# Designing a nanobody against a KilA-N domain protein

A surface rich in carboxylates is awkward to cover, because each one that loses water needs a new polar partner. This site on the KilA-N DNA-binding domain-containing protein from unclassified Candidatus Omnitrophota combines an acidic helical face with a neighbouring strand and loop segment of mixed charge. Every outcome here rests on calculations made on predicted structures, and nothing is measured.

Target sequence: MLREDKVIEKIIMKDGKLAISAKDLAGLYKVDESTVVGVIEQKENDFPADFAIKDRDGYFLTESGVAIMLSFLNSDYIAQVNIMALRIFRRIRELFSEYDNGLSAKMIELERKIDGSKDMTSKH

Starting nanobody: EVQLVESGGGVVQPGGSLRLSCVASRIDVDDDRMAWYRQTPGNQRDWLATISSTGSIYYADSVKGRFTVSRDNAKNTVYLQMNSLRPEDTALYYCRDYDEHYWGQGTLVTVSS

Structure prediction before any mutation:
């Protein structure tokens, strides 16, 4: 049974983007890593740099790369894995957005308090 | 300025073996991802295998167990050992340097009775 916490732990930050390694994605799909790598290699035009990251550490799929992978690896099981994985990518992305908004709101509030304290000090 | 030269192609009977060589210049074969592809007329190039700079090796399902990639750093050469060859393996075989996007000229393999 595929569990959400097992998928969440596989998603990392790579080059400023949420991504999953081809090794880990292949594990979730229950296919060989070479199967996932082979799609990236065979369909190079469909996996630009913002879909697949290829570096010394291996091959990585961004959210967009995972989304398009179903077009090439066609089974009911893989489709179910992809639905879960994409929901988790979206949830993590939303959590980052909420965190950034919270930090921005706190910074605006702190600036207002600093200006207010300065104004209070300047009052005679 | 990077050059990749494939060799070792030829005519072979079904079940036979060939070893292809890819000699590189102006790059070190162990610094880049190196790959083998093949192409038949009217079709796109098919990926066969990749050897990464860290030594990880990946194979297409169609050749797994029959083909083996290796490299010899002293000769700056990548090899494709092809065993149990079949008529459908008939193709022009290309070597590729992935990080620099260079391709070789190709070497022809014909598997026929």
């Amino acid at each position: 049974m595929l569990r959400e916490d097992k998928v969440i732990e596989k998603i990392i930050m790579k080059d400023g983007k949420l991504a999953i390694s081809a090794k880990d994605l292949a594990g979730l799909y229950k296919v060989d890593e070479s199967t996932v790598v082979g799609v990236i290699e065979q369909k190079e035009n469909d996996f630009p740099a913002d879909f697949a990251i290829k570096d010394r550490d291996g091959y990585f799929l961004t959210e967009s790369g995972v989304a398009i992978m179903l077009s090439f690896l066609n089974s009911d099981y893989i489709a179910q894995v992809n639905i879960m994985a994409l929901r988790i990518f979206r949830r993590i992305r939303e959590l980052f957005s909420e965190y950034d908004n919270g930090l921005s709101a706190k910074m605006i509030e702190l600036e207002r308090k600093i200006d207010g304290s300065k104004d209070m000090t300047s009052k005679h | 300025e990077v050059q990749l030269v494939e060799s070792g192609g030829g005519v072979v009977q079904p079940g036979g073996s060939l070893r292809l060589s890819c000699v590189a210049s102006r790059i070190d074969v162990d610094d880049d991802r190196m790959a083998w592809y093949r192409q038949t007329p009217g079709n796109q190039r098919d990926w066969l295998a990749t050897i990464s700079s860290t030594g990880s090796i990946y194979y297409a399902d169609s050749v797994k167990g029959r083909f083996t990639v290796s490299r010899d750093n002293a000769k700056n050469t990548v090899y494709l050992q092809m065993n149990s060859l079949r008529p459908e393996d008939t193709a022009l075989y290309y070597c590729r340097d992935y990080d620099e996007h260079y391709w070789g000229q190709g070497t022809l393999v014909t598997v026929s009775s």

Residues are numbered sequentially along each chain, without an antibody numbering scheme. Each variant is made from, and compared with, the best design so far, called the baseline.

1. S52T leaves the modelled likelihood of binding about the same. Ser52, in the binder's CDR2, has no steady contact, and threonine only grazes target Tyr59, while binder Arg33 stops packing against that ring. The added methyl group appears to offer little, and serine stays.

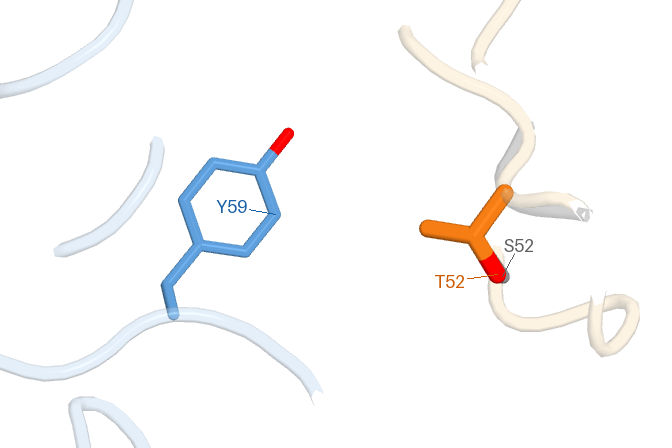
S52T beside target Tyr59, with the old side chain gray, the new one orange and the target residue blue. Throughout, dashed lines are the polar contacts of just the one model drawn; some don't hold up in repeat predictions, and the text doesn't count them.

2. S56T+Y98R is more likely to bind, by the model. Binder position 56 has no steady contact before or after. In CDR3, Tyr98 hydrogen-bonds to target Glu41 and rests against it; arginine keeps the packing and forms salt bridges with target Glu41 and Glu44. Charge pairing is a plausible explanation, although neither replacement is tested alone. Both enter the baseline.

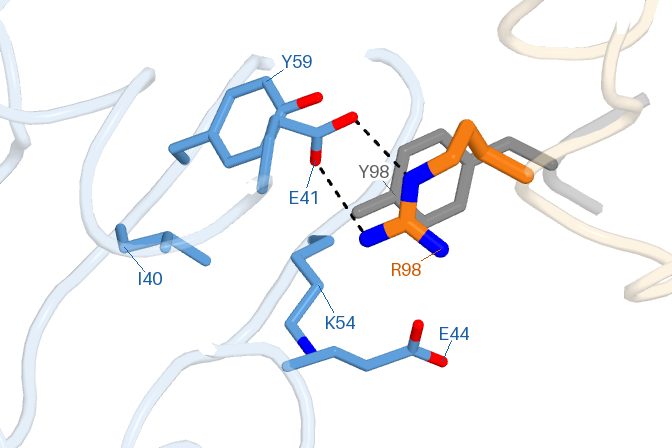
Y98R with target Ile40, Glu41, Glu44, Lys54 and Tyr59.

3. Y59Q+R96T lowers the predicted chance of binding. In the baseline, binder Tyr59 in CDR2 hydrogen-bonds through its backbone to target Ser34, and Arg96 in CDR3 pairs with target Glu44. The variant cannot be placed reliably on the target, so its contacts cannot show which replacement is responsible. Neither is kept.

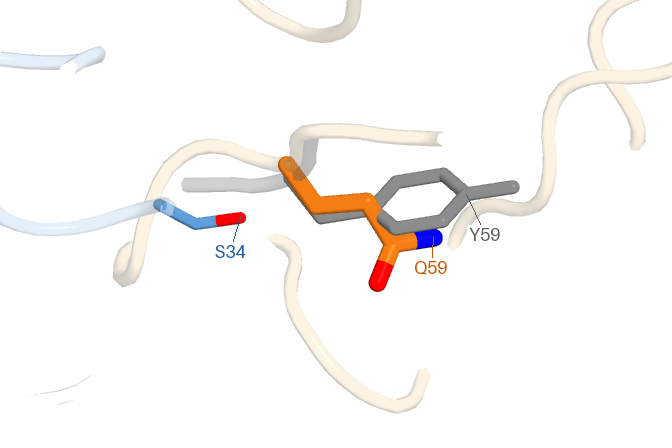
Y59Q near target Ser34.

4. D30K makes no appreciable difference to predicted binding. Asp30 in CDR1 only brushes target Arg56, and lysine finds no lasting partner. Tolerance of a charge reversal suggests that this position lies outside the working interface. The baseline is unchanged.

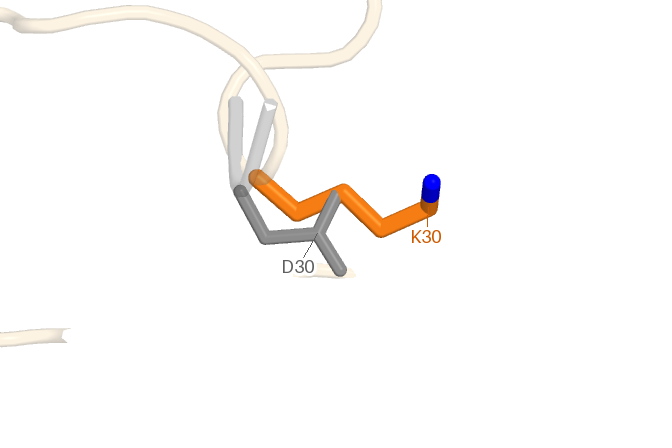
D30K, with no target residue near enough to be drawn.

5. With R96Q, the nanobody is about as likely to bind as before, by the model. The salt bridge to target Glu44 disappears, and glutamine makes no steady contact in its place. The bridge seems dispensable here, perhaps because binder Arg98 also pairs with that glutamate. Arg96 is retained.

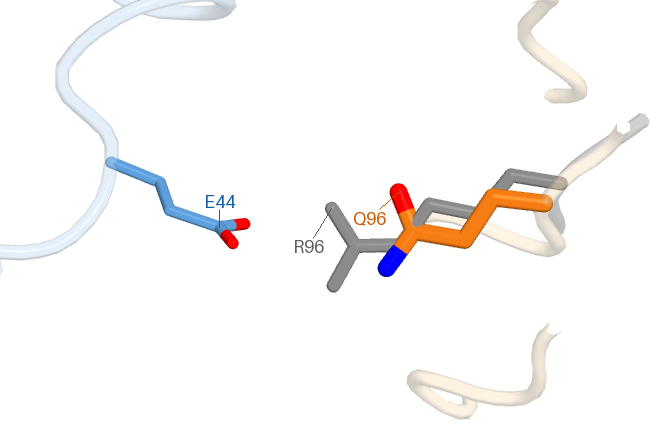
R96Q beside target Glu44.

6. Y58N+R96K is far less likely to bind, by the model. Tyr58 in CDR2 hydrogen-bonds to target Glu33 and lies against target Glu33, Ser34, Val37 and Tyr59. Asparagine could cover little of that surface, whereas lysine at binder position 96 preserves the charge that pairs with target Glu44. The lost ring is the likelier cause, but the variant has no dependable bound arrangement to inspect. The pair is discarded.

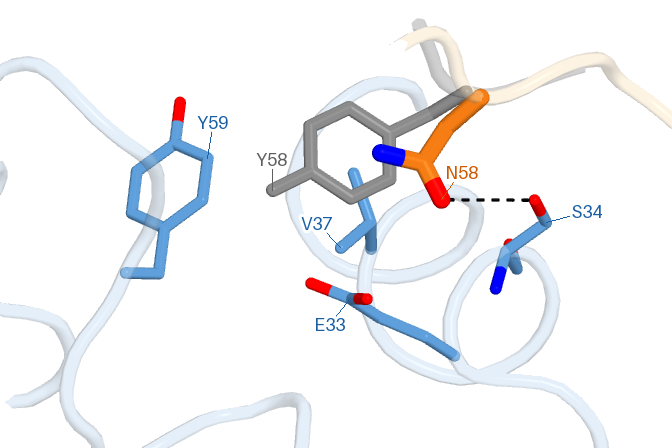
Y58N with target Glu33, Ser34, Val37 and Tyr59.

7. Y58M alone sharply reduces the modelled likelihood of binding. No convincing placement on the target remains, and here the loss traces to a single binder position. Methionine is hydrophobic but flexible, and presumably cannot stand in for a flat ring against the helix or for the hydrogen bond to target Glu33. Tyr58 stays.

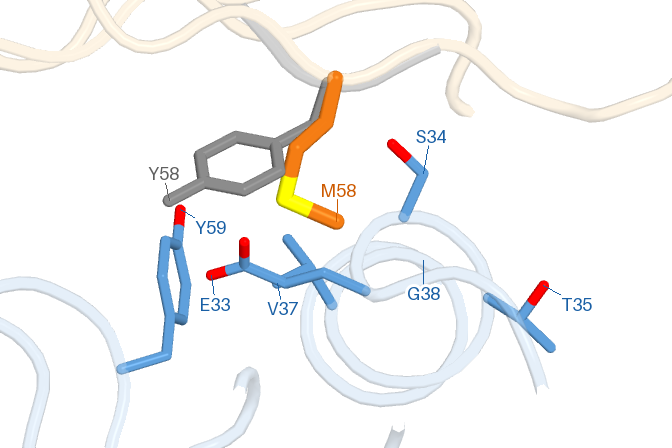
Y58M laid onto the baseline pose, with target residues including Glu33, Ser34, Val37 and Tyr59.

8. D32N+R33Y is far more likely to bind, by the model. In CDR1, position 32 has no steady contact with either side chain. Binder Arg33 forms a salt bridge with target Glu41, packs against target Lys54 and Tyr59, and hydrogen-bonds to the latter. Tyrosine gives up those polar links but extends the packing to target Asp55 and hydrogen-bonds to its backbone. Elsewhere, binder Asp99 gains a salt bridge to target Lys54, and binder His101 a hydrogen bond to target Glu44. A ring may suit the strand surface better than arginine, though the gain belongs to the pair. Both replacements are carried forward.

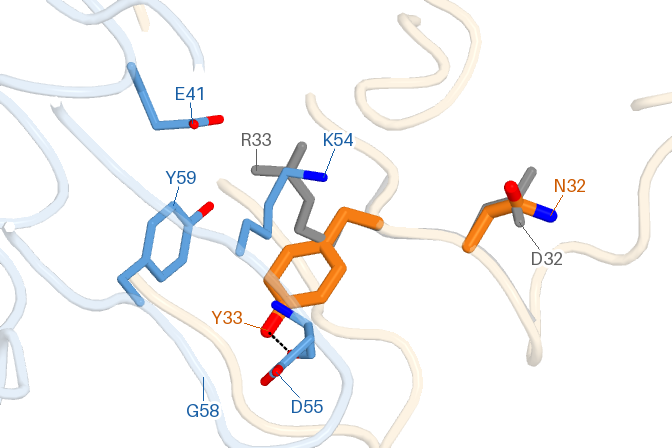
D32N+R33Y with target Glu41, Lys54, Asp55, Gly58 and Tyr59.

9. T50I+Y58L makes predicted binding much less likely. Isoleucine removes the hydroxyl with which Thr50, in CDR2, hydrogen-bonds to target Glu41, while leucine removes the aromatic ring that lies along the target helix. The variant's position on the target is uncertain. The result agrees with the other losses of binder Tyr58, so it says little about Thr50 itself. The baseline stands.

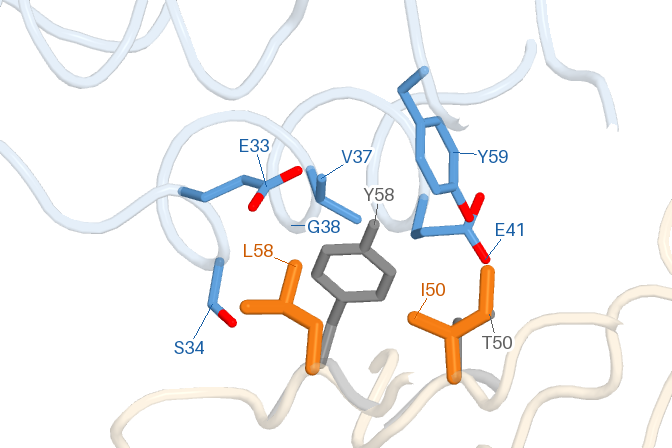
T50I+Y58L laid onto the baseline pose, with target residues including Glu33, Val37 and Glu41.

10. T54G greatly raises the modelled likelihood of binding. Thr54 in CDR2 scarcely reaches target Arg56, but glycine makes a backbone-to-backbone hydrogen bond with it. Binder Ser52 and Tyr58 gain hydrogen bonds to the backbones of target Arg56 and Asp57, respectively. Binder Thr50 now packs against target Glu41, while binder Tyr58 leaves target Tyr59. Glycine, with no side chain and a wider range of backbone angles, probably lets the two loops fit closely together. It joins the baseline.

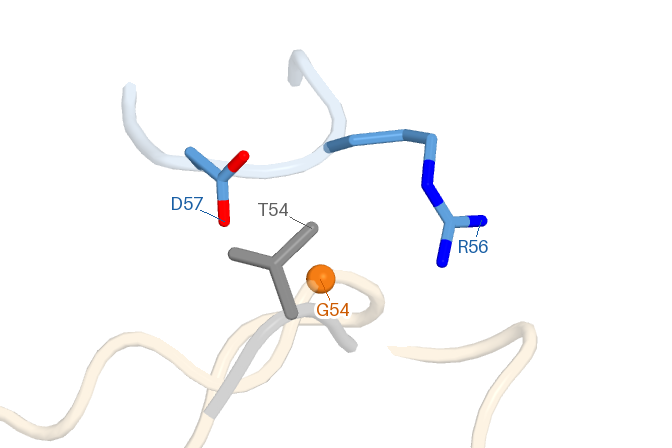
T54G beside target Arg56 and Asp57.

11. T50N+R96Q is far less likely to bind, by the model. In the baseline, binder Thr50 touches and hydrogen-bonds to target Glu41, and binder Arg96 pairs with target Glu44; the variant yields no trustworthy complex. Since R96Q was tolerated on an earlier baseline, suspicion falls on Asn50, which is polar but shaped differently from threonine. That remains an inference, and both replacements are dropped.

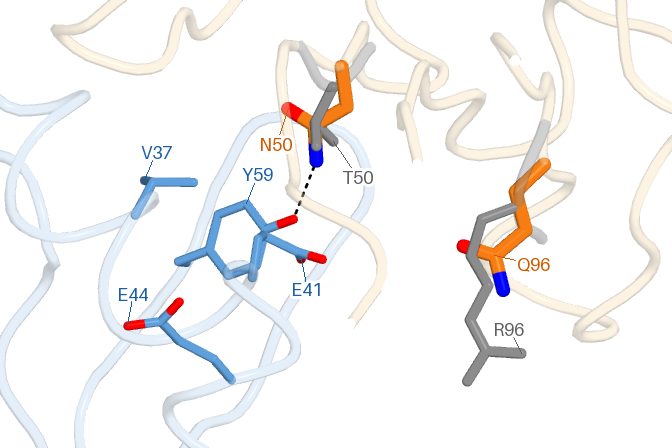
T50N+R96Q with target Val37, Glu41, Glu44 and Tyr59.

12. R98G causes a large fall in the predicted chance of binding. Binder Arg98 packs against and forms salt bridges with target Glu41 and Glu44, and hydrogen-bonds to target Tyr59, despite lying near the like charge of target Lys54. Glycine retains only a backbone hydrogen bond to that lysine. Binder Thr50 also loses its hydrogen bond to target Glu41, and new contacts from binder Tyr37, Trp47 and Tyr58 evidently do not compensate. Arginine is kept.

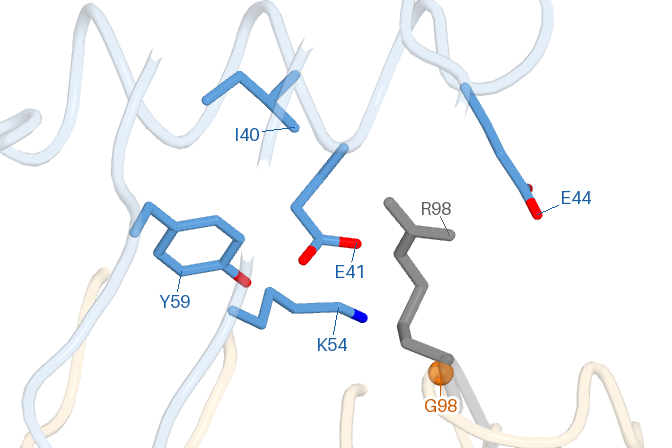
R98G with target Ile40, Glu41, Glu44, Lys54 and Tyr59.

13. With S52D+S53G, binding is far less likely, by the model. Binder Ser52 hydrogen-bonds to the backbone of target Arg56, and binder Ser53 bonds to the same residue through its own backbone. Aspartate brings negative charge near target Asp55 and Asp57, and another glycine may loosen CDR2. Without a reliable complex, either explanation is tentative. Both serines remain.

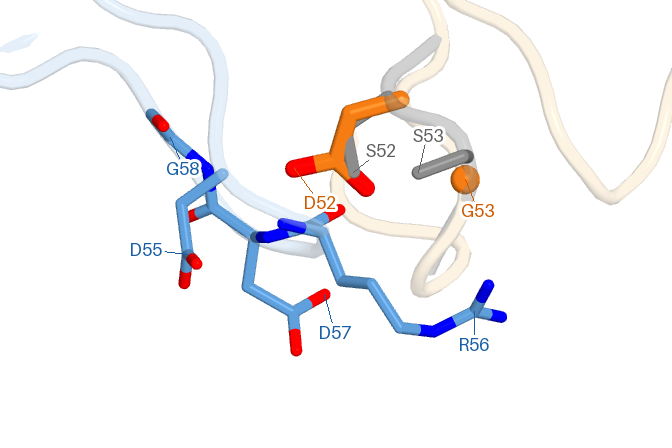
S52D+S53G laid onto the baseline pose, with target Asp55, Arg56, Asp57 and Gly58.

14. T50K+S52E steeply lowers the computed likelihood of binding. Two small binder hydroxyl residues, bonded to target Glu41 and the backbone of target Arg56, become long and charged, and no clear binding geometry emerges. Lysine could in principle pair with the glutamate, but these positions may lack room for such side chains. The variant is set aside.

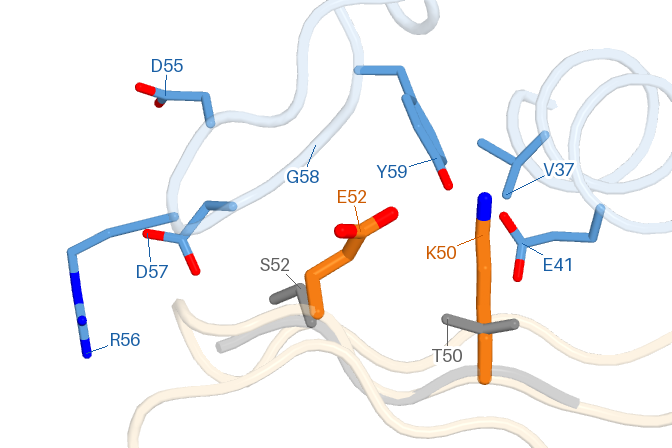
T50K+S52E laid onto the baseline pose, with target residues including Glu41, Arg56 and Asp57.

15. R98P is much less likely to bind, by the model. Proline still touches target Glu41 and makes a backbone hydrogen bond to target Lys43, but both salt bridges vanish, as does the hydrogen bond from binder Thr50 to target Glu41. Taken with the glycine result, this suggests that the position needs reach and positive charge. The baseline keeps Arg98.

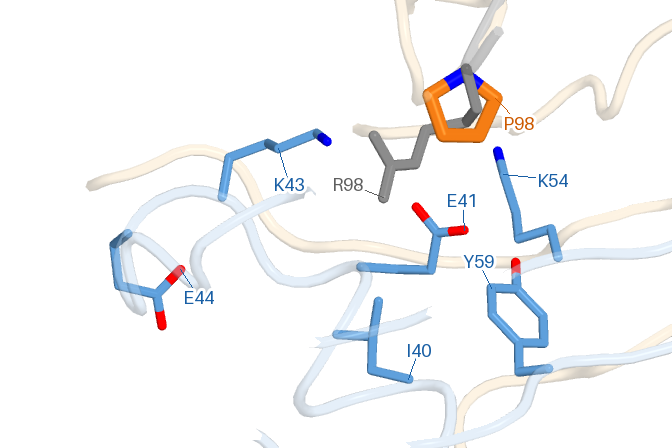
R98P with target residues including Glu41, Lys43, Glu44 and Lys54.

16. Y33D+S53Y leaves the nanobody far less likely to bind, by the model. Binder Tyr33 covers target Lys54, Asp55, Gly58 and Tyr59 and hydrogen-bonds to the target backbone at Asp55 and Gly58. Aspartate trades all this for a salt bridge to target Lys54. Binder Tyr53 only skims target Arg56, without the backbone hydrogen bond that serine made, and binder Tyr37 and Thr50 lose contacts with target Glu41. A charge pair seems a poor substitute for a fitted ring, although either replacement could contribute. Neither is adopted.

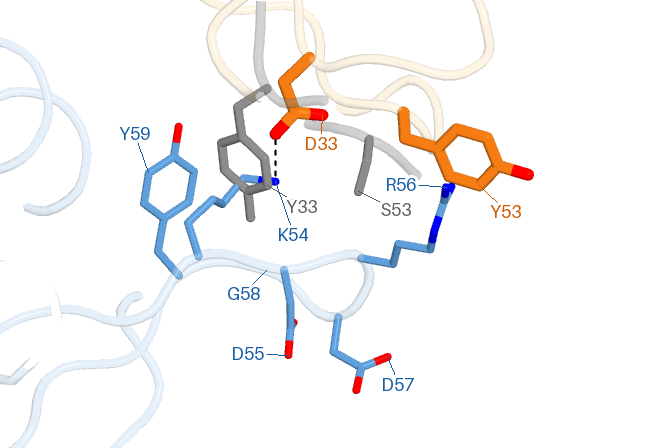
Y33D+S53Y with the target segment from Lys54 to Tyr59.

The best design carries D32N+R33Y+T54G+S56T+Y98R. Its interface is confidently predicted, and by the model it is far more likely to bind than the starting nanobody.

Final sequence: EVQLVESGGGVVQPGGSLRLSCVASRIDVDDNYMAWYRQTPGNQRDWLATISSGGTIYYADSVKGRFTVSRDNAKNTVYLQMNSLRPEDTALYYCRDRDEHYWGQGTLVTVSS

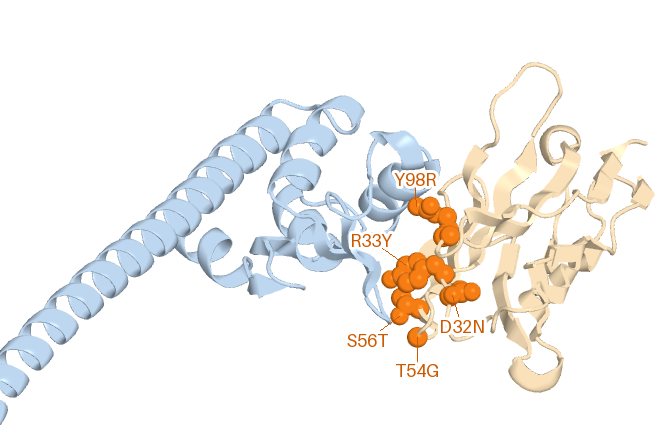
The final complex, with the target pale blue, the binder pale orange and side chains that differ from the start as orange spheres.

For this target, the predictions favor arginine at binder position 98, pairing with target Glu41 and Glu44, and tyrosine at binder position 58, lying along the helix and bonding to target Glu33. They also favor glycine at binder position 54, where CDR2 meets the backbone of target Arg56. Evidence from paired replacements supports binder Tyr33 against the target strands and small hydroxyl side chains at binder positions 50, 52 and 53. Framework Tyr37, Arg45, Trp47 and Lys64 add modelled contacts whose importance is untested, while binder positions 30 and 96 each tolerate a single replacement. The changes to avoid, by the model, are removing either tyrosine ring, stripping Arg98 of its length and charge, and crowding the small CDR2 positions with bulky or charged side chains.